Interviewer: The target is an archaeal Nudix hydrolase domain-containing protein: MTTQQIGVKAIIQQDNKILLMKRSSKYEHLEDAWDVPGGRINFGEEPLEGLKREIQEETGLELNQVNKILDTSTVFKDNTKHIVRITYFCSVKQGTAKISNEHTNLTWIPITQLNQLNFKDFLLKKTIKNIIQISNYK

The starting design is a 69-residue minibinder: SNPNDMTDEELEDLVQWALDQAERMTEEQKEQFKREARELFEELKAEGQNDIDNVVREVRMLFVRTASQ

Folding the sequences together gives this model.
């Protein structure tokens, strides 16, 4: 009856920019919200295997290096669905992110501009806030 | 002021994010969760226990309890 799953998210930095994506919201009169690449790992995958796969699937880019884990948290979808989420800070090898034509959902955003964006995912929003604070103390 | 303390706006964002993810809550349960989350936050704030990590933990437990009944 209850399920436990692992989700991974990638905060990908290149040239002082973070790769963001806009996911379509459900119909309920929702504004599009900024997110990062990620998804649930498959049964039997190591977390980093799942991270590499999700980055490739959603962006076409290849994971280069995981620099650190920025957050580990629990998300509940109801009283029966427990998701452990790991958010990684990472880099990618040379390449061009996949481009959606008139429905583009991938954008490189300077870290200095992240505070102007709407993140509806609260755990991601908190992680982004911490990234901004760290970049200001160089 | 204190960057680790949750603001009213952040509480609203947290509550809405939880509700957007709720797959099996009734409208009555959603309204109960909204009301009780505000009450919980005000109690934590009055006790000086309204840092973001603590509020997130407490609201998550409230969500699970509310979704259970």
């Amino acid at each position: 009856m209850t399920t436990q799953q692992i989700g991974v998210k990638a905060i990908i930095q290149q040239d002082n920019k973070i790769l963001l994506m806009k996911r379509s919201s459900k119909y309920e009169h929702l504004e599009d919200a900024w997110d990062v690449p990620g998804g649930r790992i498959n049964f039997g995958e190591e977390p980093l295997e799942g991270l590499k796969r999700e980055i490739q699937e959603e962006t076409g880019l290849e994971l280069n290096q995981v620099n650190k884990i920025l957050d580990t948290s629990t998300v509940f979808k109801d009283n029966t669905k427990h998701i452990v989420r790991i958010t990684y800070f990472c880099s990618v090898k040379q390449g061009t992110a996949k481009i959606s034509n008139e429905h583009t959902n991938l954008t490189w955003i300077p870290i200095t501009q992240l505070n102007q964006l709407n993140f509806k995912d609260f755990l991601l929003k908190k992680t982004i806030k911490n990234i901004i604070q760290i970049s200001n103390y160089k | 002021s204190n960057p680790n303390d949750m603001t009213d706006e952040e509480l609203e964002d947290l509550v809405q994010w939880a509700l957007d993810q709720a797959e099996r809550m009734t409208e009555e349960q959603k309204e109960q969760f909204k009301r009780e989350a505000r009450e919980l936050f005000e109690e934590l704030k009055a006790e000086g226990q309204n840092d973001i990590d603590n509020v997130v933990r407490e609201v998550r437990m409230l969500f699970v309890r509310t979704a259970s009944q």

How does it sit on the target?

Designer: Every structure and change in binding here is a computational prediction, not an observation. The binder lies mainly on its first and third helices. Its Met6, Leu14, Trp17, Ile52 and Val56 gather around the target's Phe122, while its Arg60, Phe63 and Val64 cover Phe76 on a target strand. Salt bridges reach several target lysines.

Interviewer: The first candidate changes the binder's tryptophan 17 to serine, glutamine 21 to tryptophan and arginine 24 to asparagine. What happens?

Designer: In helix 1, Trp17 rests against target Val75 and Lys120 through Leu123, and Gln21 grazes Val75 and Lys77. Arg24, in the following loop, pairs with target Asp78. Predicted binding is greatly reduced, with no reliable placement. Losing the large ring may be responsible, but the replacements aren't separated.

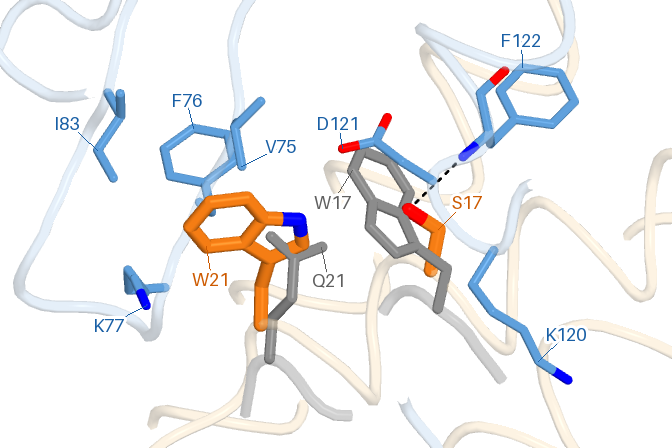
Tryptophan 17 to serine and glutamine 21 to tryptophan near target Val75 and Phe122, with old side chains gray, new ones orange and target residues blue. Here and below, any dashes link polar atoms that lie close in one sampled model; the text goes by what most predictions agree on, which may be fewer bonds.

Interviewer: What about valine 64 to isoleucine, in helix 3?

Designer: The valine touches target Phe76 and Asn79. Predicted binding is essentially unchanged. Isoleucine keeps only the Phe76 contact, and its extra carbon seems to add nothing.

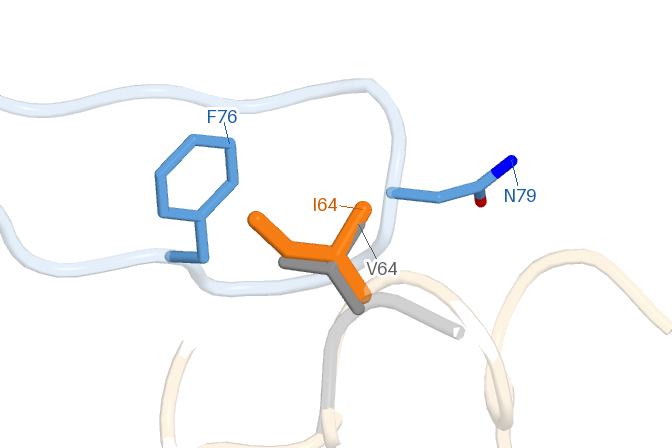
Valine 64 to isoleucine, beside target Phe76 and Asn79.

Interviewer: And leucine 14 to glycine, tryptophan 17 to phenylalanine and glutamate 23 to glutamine?

Designer: Leu14 and Trp17 both meet target Phe122, while the loop's Glu23 touches Lys77 and pairs with Lys81. This is a far poorer predicted binder, without a dependable pose. Glycine removes a hydrophobic side chain and tends to loosen helices, which could contribute.

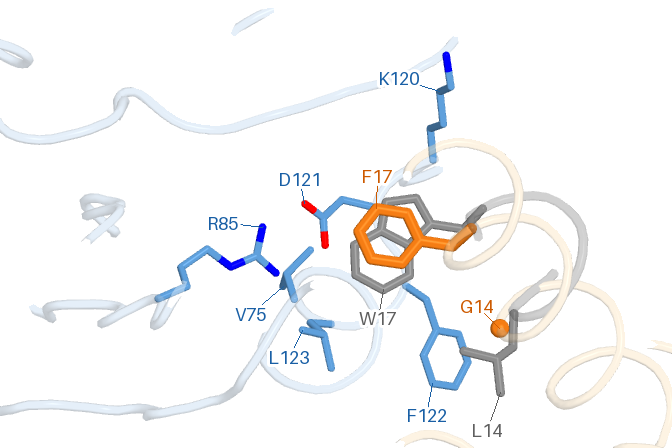
Leucine 14 to glycine and tryptophan 17 to phenylalanine, near target Phe122 and Leu123.

Interviewer: How does glutamate 10 to aspartate fare?

Designer: Glu10, in helix 1, touches target Phe122 and forms a salt bridge with Lys129. Predicted affinity stays about level. The shorter acid keeps the ring contact and loses the bridge, suggesting that bridge matters little.

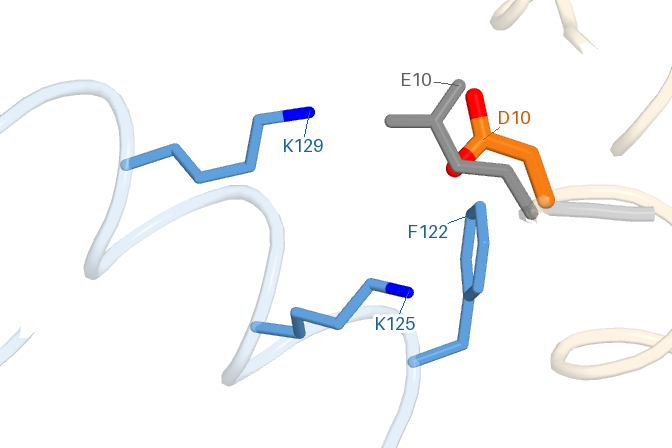
Glutamate 10 to aspartate, with target Phe122, Lys125 and Lys129.

Interviewer: Suppose tryptophan 17 to phenylalanine comes with arginine 60 to lysine.

Designer: Trp17 occupies the patch around target Phe122, and Arg60, in helix 3, lies against Thr74 and Phe76. Predicted affinity decreases. Phe17 keeps most of that patch, Lys60 hydrogen-bonds to the Thr74 backbone, and the binder's Arg24 loses its bridge to Asp78. These contacts don't show which replacement is responsible.

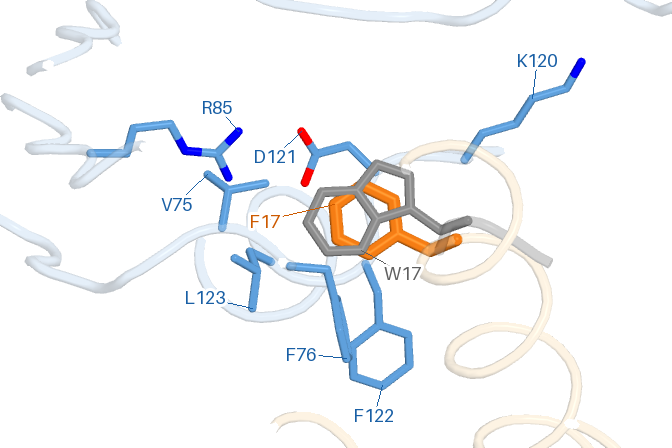
Tryptophan 17 to phenylalanine, among target Val75, Phe122 and Leu123.

Interviewer: What of glutamate 12 to lysine with arginine 60 to glutamine?

Designer: Glu12 has no lasting contact, and Arg60 leans on target Thr74 and Phe76. Predicted binding is improved, and this becomes the current lead. Gln60 hydrogen-bonds to the backbone of Thr74 and Phe76, and the binder's Ala67 now meets Asn79. An amide can both donate and accept hydrogen bonds, which suits an exposed strand backbone. That is the likelier explanation, though Lys12, still off the interface, could act indirectly.

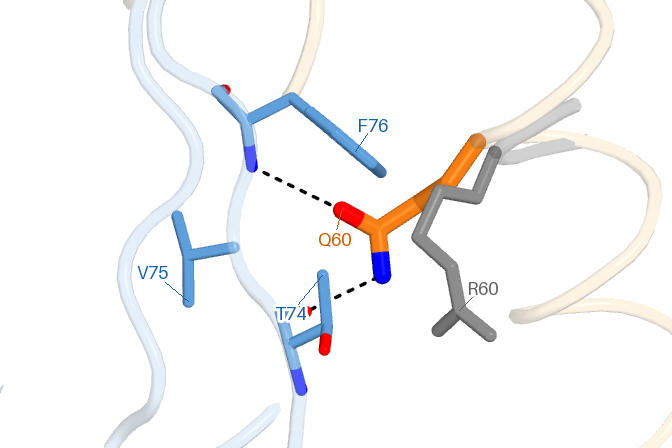
Arginine 60 to glutamine, along target Thr74, Val75 and Phe76.

Interviewer: On that lead, what does arginine 24 to asparagine do?

Designer: Here Arg24 hydrogen-bonds to target Thr80. The candidate is about as likely to bind, by the model. Asn24 only brushes Asp78, so the Thr80 bond looks dispensable. The lead keeps its arginine.

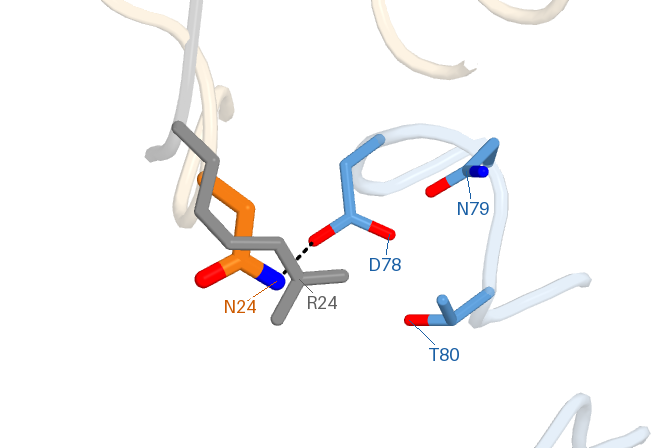
Arginine 24 to asparagine, near target Asp78 and Thr80.

Interviewer: Next come leucine 14 to phenylalanine, aspartate 53 to alanine and glutamine 60 to methionine.

Designer: Leu14 touches target Phe122, Asp53 in helix 3 pairs with Lys126, and Gln60 bonds to the strand backbone. Predicted affinity decreases sharply, and no convincing pose emerges. Alanine and methionine cannot supply those polar interactions, and the new ring may crowd Phe122. Any of these could matter.

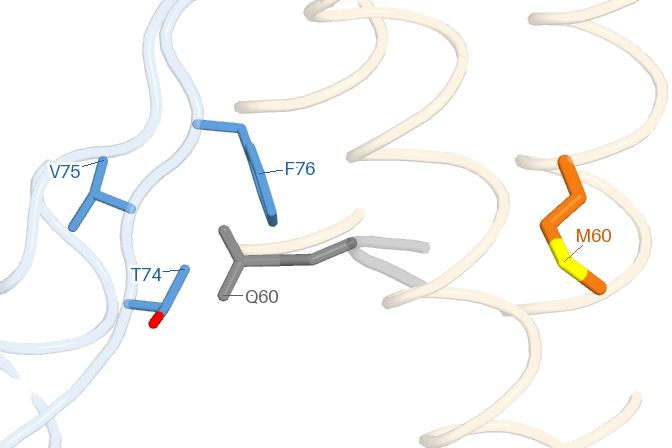
Glutamine 60 to methionine, laid onto the lead's pose beside target Thr74 and Phe76.

Interviewer: And glutamine 21 to arginine?

Designer: Gln21 skims the target from Val75 to Asp78. Predicted binding is much the same. Arg21 gains a hydrogen bond to the Phe76 backbone, perhaps offset by placing positive charge near target Lys77.

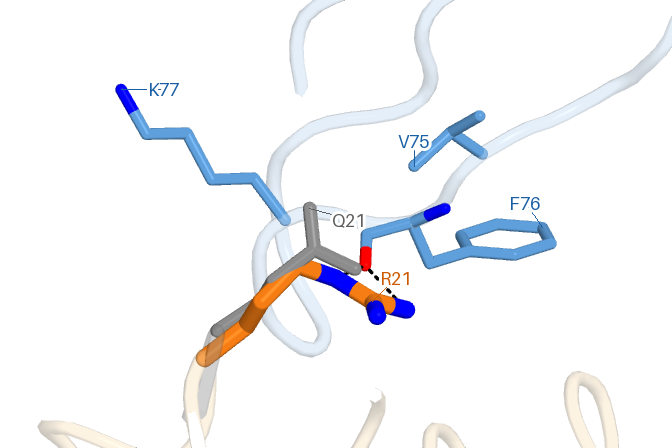
Glutamine 21 to arginine, by target Phe76 and Lys77.

Interviewer: What about arginine 24 to methionine?

Designer: Arg24 has that bond to target Thr80. Predicted affinity hardly moves. Methionine finds no lasting partner, again suggesting that the arginine contributes little.

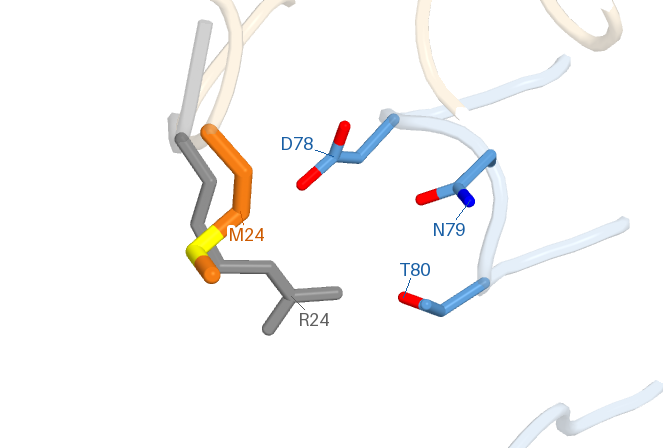
Arginine 24 to methionine, near target Asp78 and Thr80.

Interviewer: Take tryptophan 17 to phenylalanine, glutamate 42 to aspartate and glutamine 60 to alanine.

Designer: Trp17 meets target Val75 and Asp121 through Leu123, Glu42 in helix 2 has no steady partner, and Gln60 holds the strand. The candidate is much less likely to bind, by the model, and its placement is uncertain. Losing the glutamine's backbone bonds is a plausible cause, though it isn't isolated.

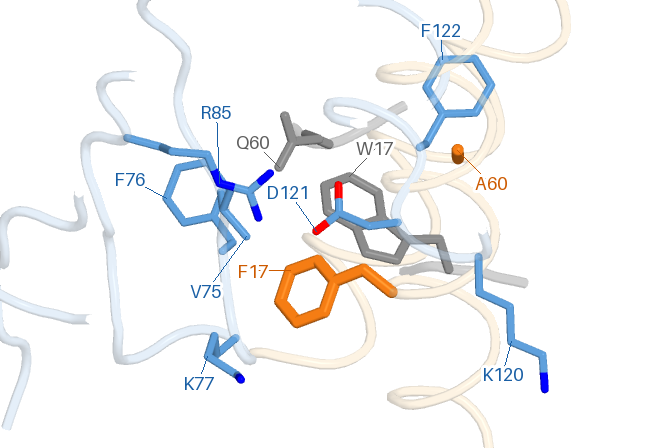
Tryptophan 17 to phenylalanine and glutamine 60 to alanine, laid onto the lead's pose near target Phe76 and Phe122.

Interviewer: How about leucine 14 to tryptophan with valine 64 to serine?

Designer: Leu14 sits against target Phe122, and Val64 against Phe76 and Asn79. Predicted binding is greatly reduced, leaving no trustworthy pose. Tryptophan may be too bulky at 14, and serine too small and polar to cover Phe76.

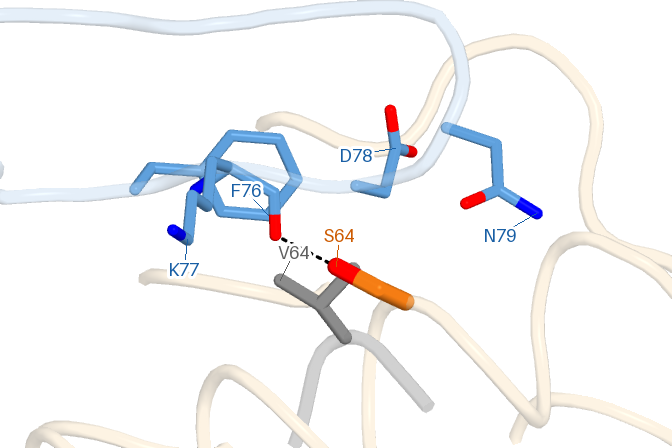
Valine 64 to serine, beside target Phe76 and Asn79.

Interviewer: And tryptophan 17 to phenylalanine alone?

Designer: Trp17 contacts target Val75, Asp121, Phe122 and Leu123. This is a better predicted binder and becomes the current lead. Phe17 keeps the same partners, while the binder's Gln21 settles against Val75 and Gln60 loses its bond to the Phe76 backbone. The smaller ring may fit more comfortably, though the contacts don't clearly explain the gain. The earlier losses involving Phe17 probably reflect the replacements that accompanied it.

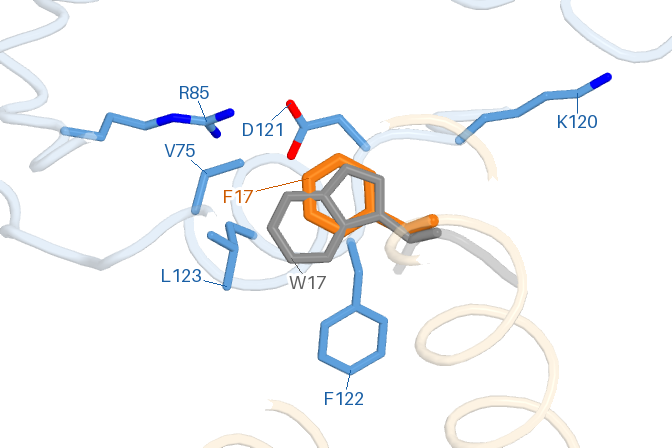
Tryptophan 17 to phenylalanine, with target Val75, Asp121, Phe122 and Leu123.

Interviewer: What follows from aspartate 13 to glutamate, glutamine 21 to asparagine and glutamine 60 to lysine?

Designer: Asp13, in helix 1, touches target Phe122 and pairs with Lys125. Gln21 meets Val75 and Lys77, while Gln60 bonds to the Thr74 backbone and rests on Phe76. Predicted affinity decreases steeply. Yet Glu13 and Lys60 keep those contacts, and Asn21 leaves Val75 but hydrogen-bonds to Lys77, so the contacts explain little. Lys60 also appears in an earlier poorer candidate, which makes it a suspect.

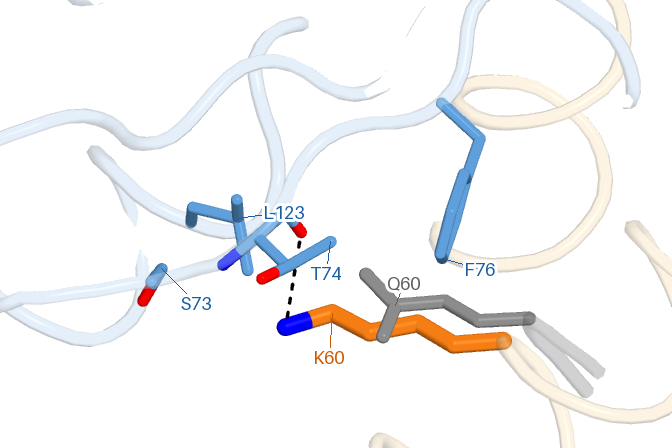
Glutamine 60 to lysine, near target Thr74 and Phe76.

Interviewer: And serine 68 to alanine?

Designer: Ser68, at the end of helix 3, touches target Asn79. Predicted binding is effectively unchanged. Alanine makes the same contact, so the hydroxyl seems unnecessary.

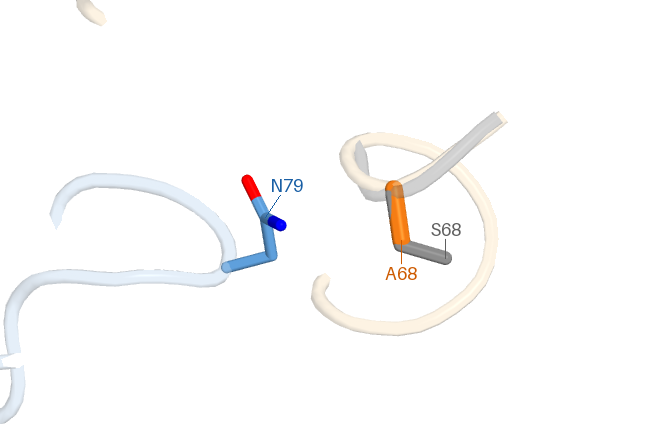
Serine 68 to alanine, beside target Asn79.

Interviewer: Now glutamine 21 to glutamate, arginine 24 to asparagine and glutamate 43 to arginine?

Designer: Gln21 lies against target Val75 and Lys77, Arg24 now only grazes Asp78, and Glu43 in helix 2 has no steady contact. Predicted affinity increases, and all three replacements enter the current lead. Glu21 stays on Val75 and forms a salt bridge with Lys77, Asn24 hydrogen-bonds to Asp78, and Arg43 remains off the interface. The new charge pair is a likely contributor, though this candidate alone can't establish that.

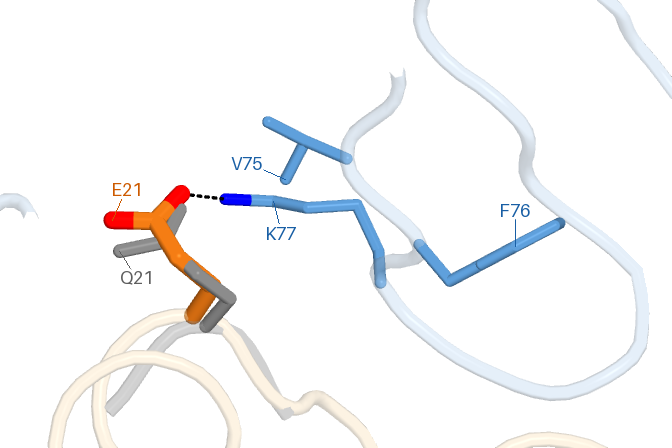
Glutamine 21 to glutamate, by target Val75 and Lys77.

Interviewer: What does glutamate 21 to glutamine do on that lead?

Designer: Glu21 touches target Val75 and pairs with Lys77. Predicted binding is reduced, so glutamate stays. Glutamine touches both but cannot form the salt bridge, and the binder's Glu23 loses its backbone bond to Lys77. As the only replacement, it supports a role for negative charge at 21.

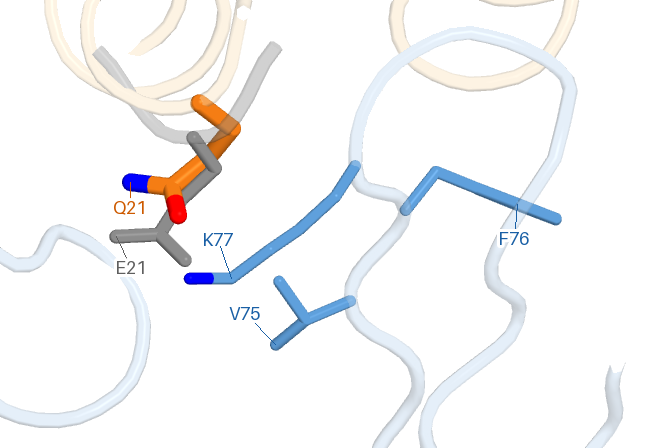
Glutamate 21 to glutamine, by target Val75 and Lys77.

Interviewer: Which design comes out best overall?

Designer: It carries Lys12, Phe17, Glu21, Asn24, Arg43 and Gln60, and is a far better predicted binder than the start, with a confidently modelled interface. Its sequence is: SNPNDMTDEELKDLVQFALDEAENMTEEQKEQFKREARELFERLKAEGQNDIDNVVREVQMLFVRTASQ

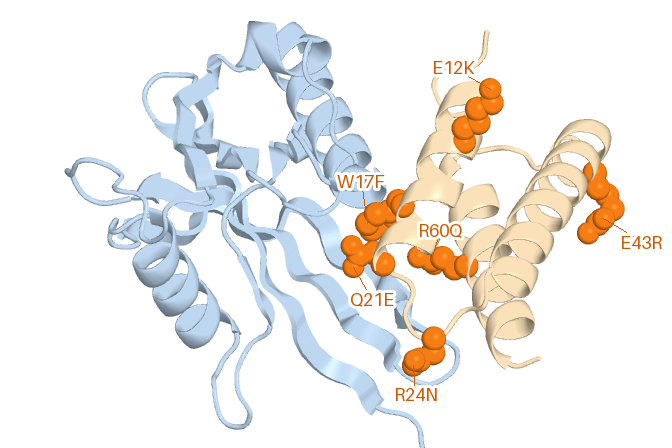
The final complex, with the target pale blue, the binder pale orange and side chains that differ from the start as orange spheres.

Interviewer: So what does this target want from a binder?

Designer: The predictions favor hydrophobic cover for the target's Phe122 and Phe76. The binder's Met6, Leu14 and Phe17 serve the first, and Phe63 and Val64 the second. Phenylalanine is preferred to tryptophan at 17, at least alongside Gln60, and isoleucine is tolerated at 64.

They also favor glutamine at 60, bonding to the target's strand backbone, and glutamate at 21, facing Lys77. The binder's Asp13, Glu23 and Asp53 pair with other target lysines, although their separate worth is untested. Positions 10, 24 and 68 accept the replacements tried with little effect.

The choices to avoid are glycine or large aromatics at 14, serine at 17 or 64, and lysine, methionine or alanine at 60. Each appears only in combination with other replacements, so those warnings are less certain than the predicted preferences for Phe17 and Glu21.